# Nanobody variants against a HigB family toxin

The target was a bacterial HigB family toxin from a type II toxin-antitoxin system.

Target sequence: MRIISKKTLKDFYKNPKYIDSKSALESWHKEVLKQDWSNPNEIKEMYRSASIIGDEKVVFNISGNKYRLIVTVNYYAKIVFVKFIETHKQYDKIDIKDL

Starting nanobody, numbered sequentially along the chain: QVQLVESGGGVVQPGRSLRLSCAASGFTDFVYSEGWYRQAPGKQRELVASIKSLSGSTNYADSVKGRFTISRDNSKNTMYLQMNSLKPEDTAVYYCARLSRGYGYNAPGYIYWGQGTQVTVSS

All structures and binding effects here were computed, and none was measured experimentally.

## 1. S33->L

S33->L in CDR1 was predicted to impair binding relative to the starting design, which remained the template. The serine had hydrogen bonded to target D95 and the backbone of target I96, lying close against both. Leucine is larger and lacks the hydroxyl, which probably made it a poor fit, although the candidate gave no reliable structure to inspect.

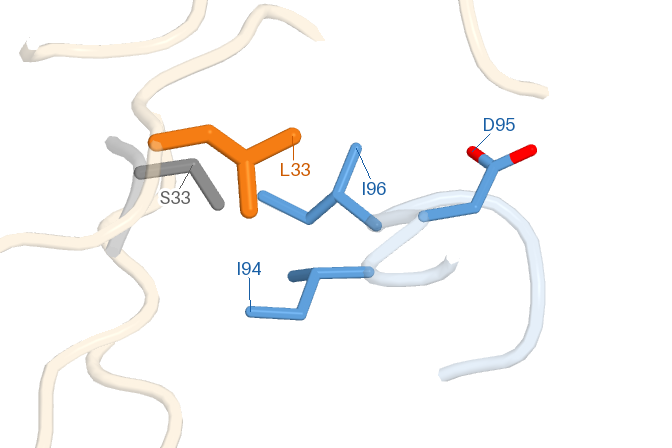
S33->L, with the old side chain in gray, the new one in orange, and target I94, D95 and I96 in blue. In every panel, a dashed line is a polar contact in that particular model; the text counts only contacts that most of the models share.

## 2. L99->F

The CDR3 mutation L99->F scored below the template and was dropped. Binder L99 had nestled against target I94, D95, I96 and L99, a largely aliphatic stretch at the C terminus. The phenylalanine could not be placed with confidence. Its rigid ring may have matched this surface less well than a branched chain.

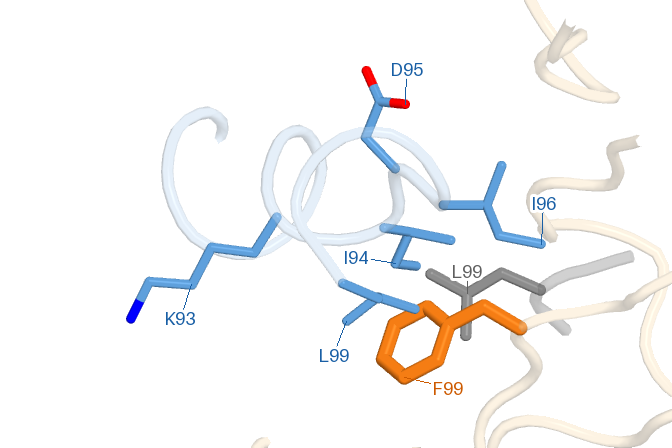
Binder L99->F with target K93, I94, D95, I96 and L99.

## 3. G109->L

Predicted binding was stronger with G109->L in CDR3. The glycine had made no consistent contact, whereas leucine reached target I94. Binder Y103 also gained contact with target T72, while the hydrogen bonds from binder S33 to target D95 and from binder Y105 to target N15 disappeared. Covering more nonpolar surface apparently outweighed those losses. This candidate became the template.

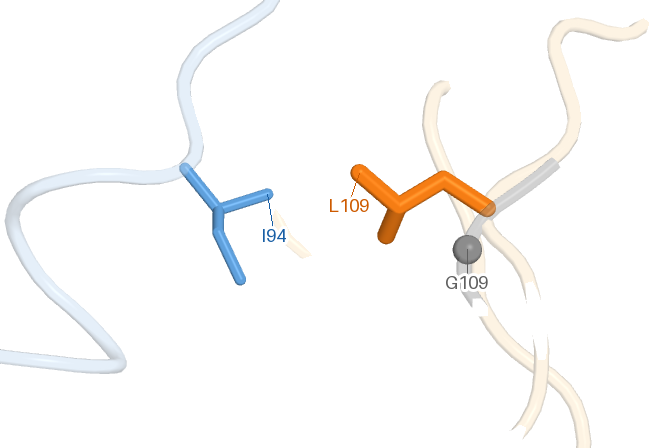
G109->L beside target I94.

## 4. V31->R

With V31->R in CDR1, the nanobody was predicted to bind far worse, so valine stayed. V31 had no stable contact with the target, and the mutant complex was too uncertain to interpret, leaving the result unexplained by contacts. One possibility is that valine helped shape the loop that presents binder F30 and Y32.

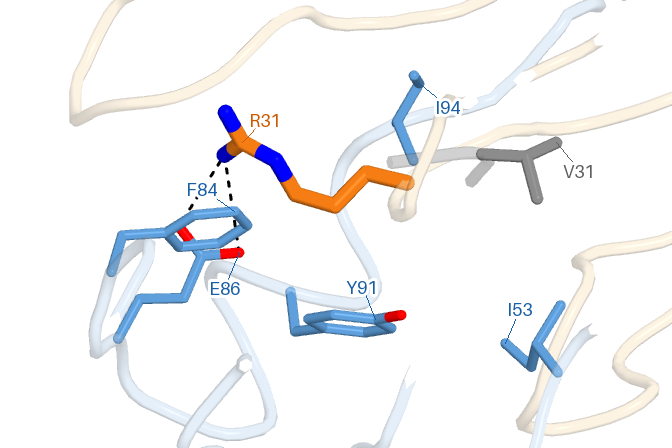
V31->R with target I53, F84, E86, Y91 and I94.

## 5. S50->N

S50->N in CDR2 weakened predicted binding and was not kept. Serine had only grazed target D95, I96 and K97. Asparagine hydrogen bonded to target D95 and rested against I96 and K97, and binder S33 recovered its own bond to D95. These gains did not explain the outcome, though stripping water from an amide can cost more than its new bonds repay.

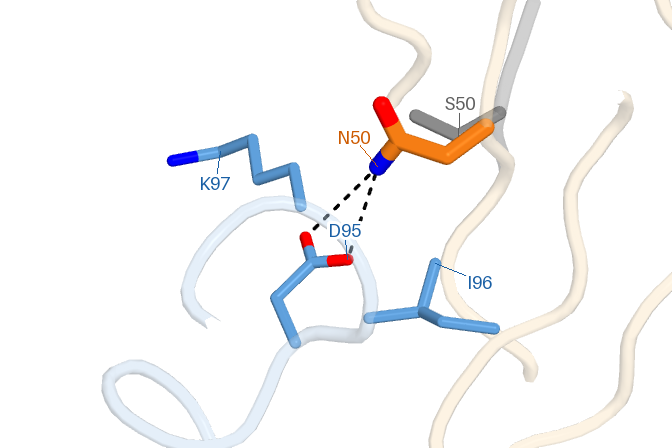
S50->N near target D95, I96 and K97.

## 6. K52->M

The candidate carrying K52->M in CDR2 scored far below the template and was set aside. Lysine had donated hydrogen bonds to the backbone of target Y91 and I94 while lying against target Y91 and D95. Methionine offers a similarly slender chain but cannot donate those bonds. No trustworthy bound structure emerged, so the importance of the amino group was an inference.

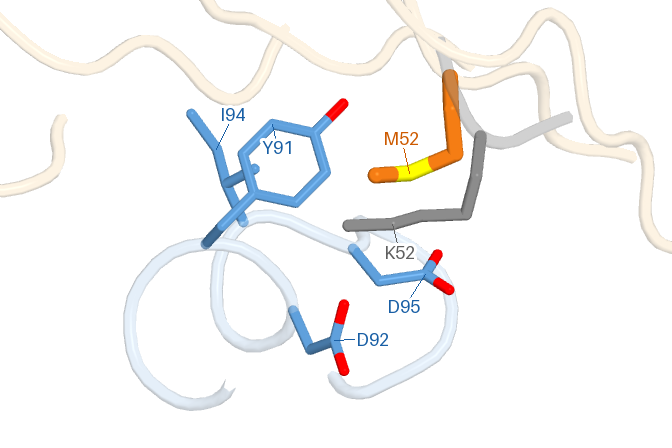
K52->M with target Y91, D92, I94 and D95.

## 7. K52->V

K52->V was predicted to impair binding severely, and the template kept its lysine. Valine has neither the reach nor the donor group to engage the backbone of target Y91 and I94, and its placement was unresolved. Together with methionine, it suggested that nonpolar contact alone was insufficient here. A positive charge may also have suited the nearby acidic residues, target D92 and D95.

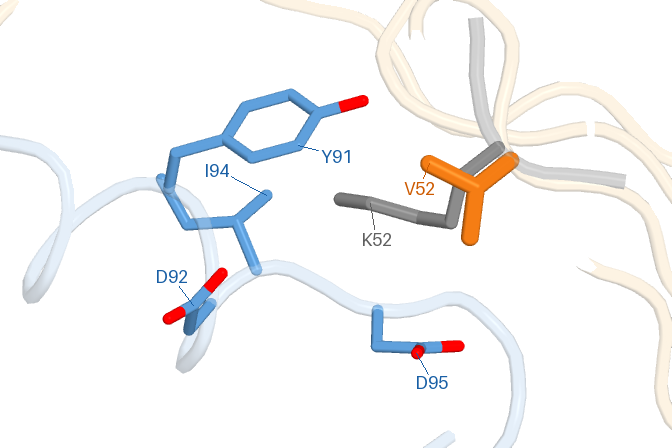
K52->V with target Y91, D92, I94 and D95.

## 8. A97->L

Predicted binding was essentially unchanged by A97->L at the base of CDR3. Alanine had only brushed target I96. Leucine made fuller contact with that residue, as did binder S50, but binder Y37 lost its packing there. The mutation seemed to trade one way of covering target I96 for another, and alanine was retained.

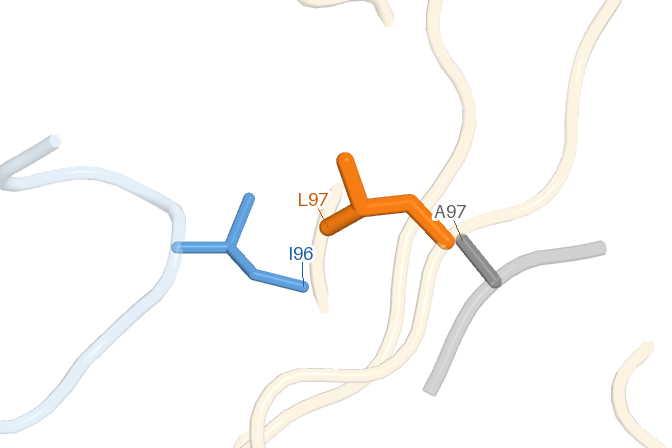
A97->L beside target I96.

## 9. Y103->L

Y103->L in CDR3 was predicted to improve binding. Tyrosine had lain against T72, K83 and F84 on the target's strands. Leucine kept the contact with K83, gave up the others and reached target K57, while a hydrogen bond from binder S53 to target Y91 was lost. The contacts offered no clear reason for the gain, but a compact aliphatic group may have fitted well along the hydrocarbon stems of the lysines. The template now carried G109->L + Y103->L.

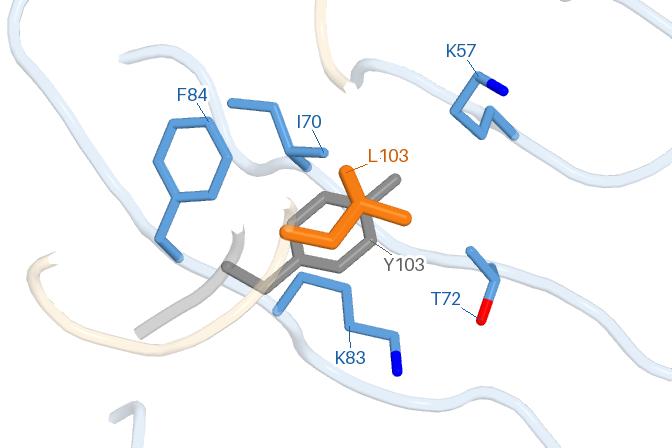
Y103->L with target K57, I70, T72, K83 and F84.

## 10. A97->F

A97->F made predicted binding much weaker and was discarded. Alanine had been only just within reach of target I96, and no dependable arrangement was found for phenylalanine. Since leucine had been tolerated on the previous template, the site probably had some spare room, but too little for an aromatic ring.

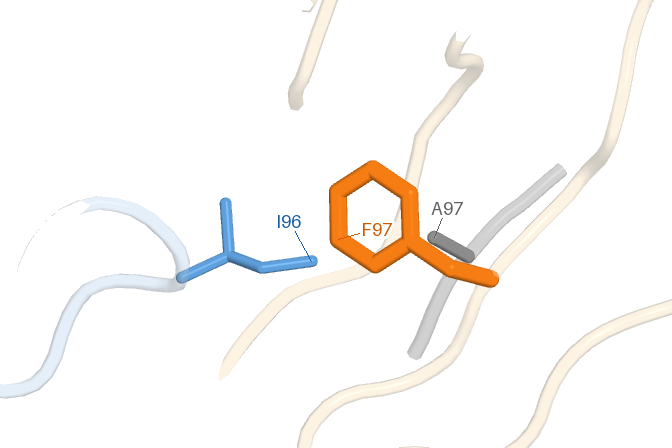
A97->F beside target I96.

## 11. L103->G

The L103->G candidate scored far below the template, so leucine stayed. Its packing against target K57 and K83 shrank to a faint touch on K83. New contacts from binder F30 to target V59 and from binder Y32 to target F84 evidently did not compensate. Position 103 appeared to need a side chain to cover the strand surface, and glycine may also have loosened CDR3.

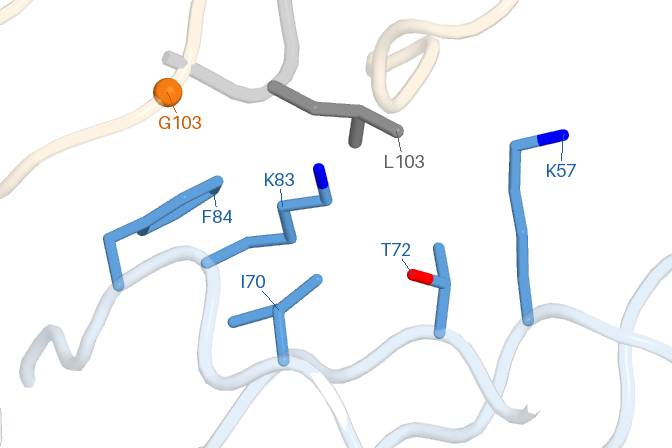
L103->G with target K57, I70, T72, K83 and F84.

## 12. F30->W

The nanobody was predicted to bind worse with F30->W in CDR1, and the mutation was not adopted. Phenylalanine had occupied a hydrophobic patch formed by target I53, I70, F84 and Y91. Tryptophan kept these partners, added target V59 and hydrogen bonded to target E86, but binder L54 lost contact with target I53. The larger ring may have gained its reach by crowding a neighbor.

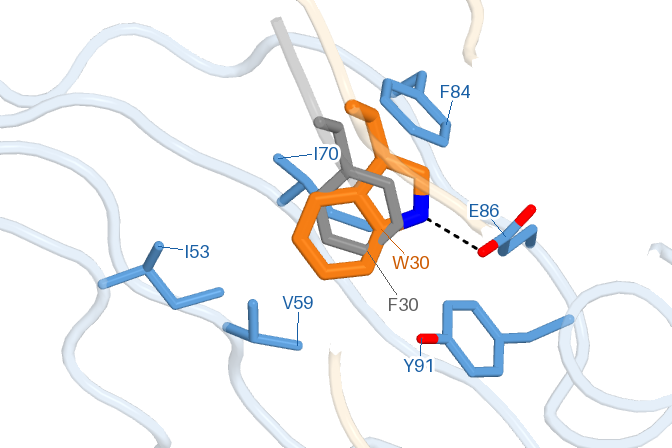
F30->W among target I53, V59, I70, F84, E86 and Y91.

## 13. S33->V

Predicted binding was far weaker after S33->V, which was rejected. Serine had touched target D95 and I96 and hydrogen bonded to the I96 backbone, whereas valine only pressed against target I94 and I96. Binder K52 exchanged its bonds to the backbone of target Y91 and I94 for a bond to the backbone of D92. Binder F30 shifted from target Y91 to V59, and binder L47 reached target I96. A modest gain in bulk, together with the missing hydroxyl, seemed to disturb the surrounding polar network.

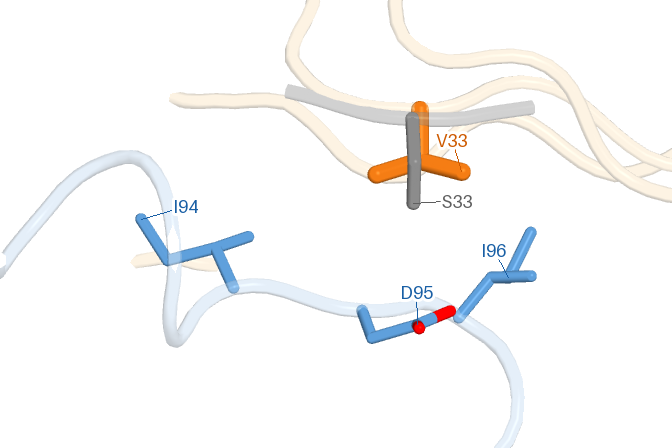
S33->V near target I94, D95 and I96.

## 14. S33->D

S33->D scored far below the template and was not carried forward. The complex could not be modeled reliably, so any explanation rested on chemistry. Aspartate is polar, but in its charged form it cannot donate a hydrogen bond as serine can. It would also have brought a negative charge close to target D95, possibly disrupting the bond to the adjacent I96 backbone.

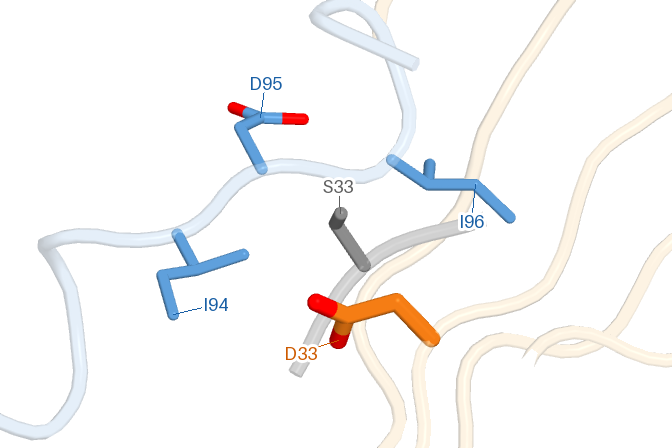
S33->D near target I94, D95 and I96.

## 15. S33->L

On the template carrying G109->L + Y103->L, S33->L was predicted to impair binding greatly, and serine was kept. As in candidate 1, the mutation removed the hydroxyl that bonded to the backbone of target I96 and left the bound geometry uncertain. Leucine, valine and aspartate together pointed to a tight site suited to a small, neutral, polar side chain.

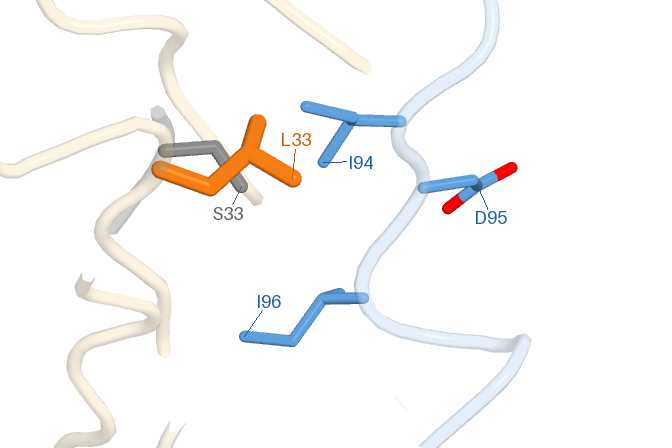
S33->L with target I94, D95 and I96.

## 16. S53->I

With S53->I in CDR2, predicted binding was weaker, and the template stood. Both residues hydrogen bonded to target Y91 through their own backbone, and the only other change was a new contact between binder F30 and target V59. The contacts therefore did not account for the decline. A bulky, beta-branched residue may have strained the loop between binder K52 and L54.

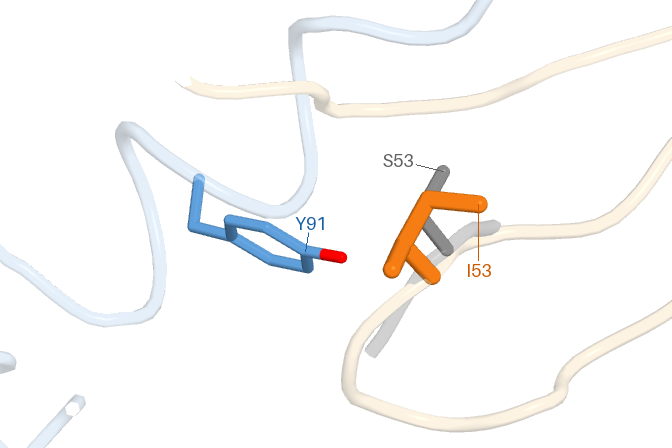
Binder S53->I beside target Y91.

## 17. L99->K

The L99->K candidate was predicted to bind worse and was dropped. Binder L99 had covered target I94, D95, I96 and L99, but lysine contacted only I94 and formed no salt bridge with D95. Elsewhere, binder S33 bonded to target D95, binder Y37 bonded to the backbone of target I96, and binder F30 reached target V59. The lost hydrophobic coverage probably mattered more than these additions.

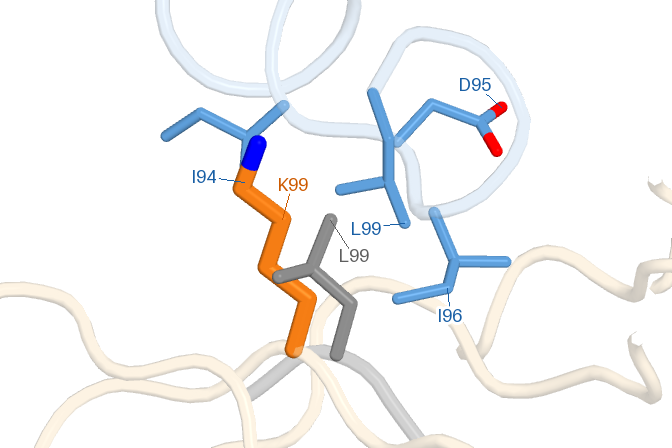
Binder L99->K with target I94, D95, I96 and L99.

## The resulting design

The best design was candidate 9, carrying G109->L + Y103->L. It was predicted to bind far better than the starting nanobody, and its interface was modeled with confidence.

Final sequence: QVQLVESGGGVVQPGRSLRLSCAASGFTDFVYSEGWYRQAPGKQRELVASIKSLSGSTNYADSVKGRFTISRDNSKNTMYLQMNSLKPEDTAVYYCARLSRGLGYNAPLYIYWGQGTQVTVSS

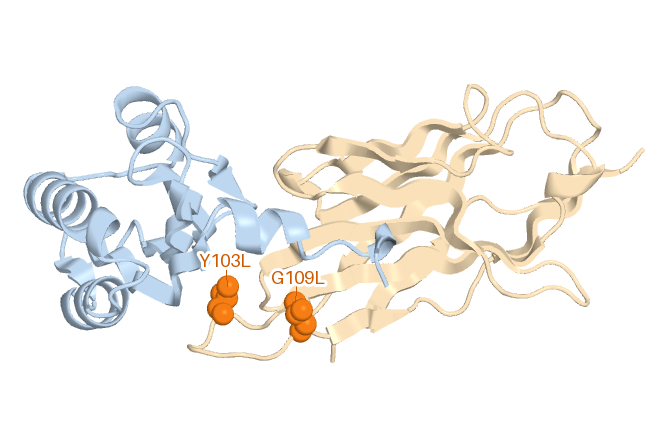
The whole final complex, with the target in pale blue, the binder in pale orange, and the side chains from G109->L + Y103->L as orange spheres.

## What this target wants from a binder

The predictions favored aliphatic side chains over the target's C-terminal stretch. Binder L99 spanned target I94, D95, I96 and L99, and binder L109 added coverage of I94. Binder Y37 and I111 met target I96, while binder L47 and N59 lay against target K97. At binder position 99, leucine was preferred to both phenylalanine and lysine.

The target's backbone in this region appeared to need precisely placed polar partners: a small hydroxyl at binder position 33 for target I96, and a long lysine at position 52 for target Y91 and I94. Every replacement tried at these positions weakened predicted binding, usually by a large margin.

On the target's strands, the predictions favored hydrophobic groups of the appropriate size. Binder F30 and L54 shared the patch formed by target I53, V59, I70, F84 and the helical Y91, with binder Y32 hydrogen bonding to target E86 nearby. At binder position 103, beside target K57 and K83, leucine scored above tyrosine and far above glycine.

The predictions argued against tryptophan at binder position 30, arginine at 31, asparagine at 50, isoleucine at 53 and phenylalanine at 97, even though some of these added contacts. They favored well-fitted leucines in CDR3, with S33 and K52 left in place against the target's backbone.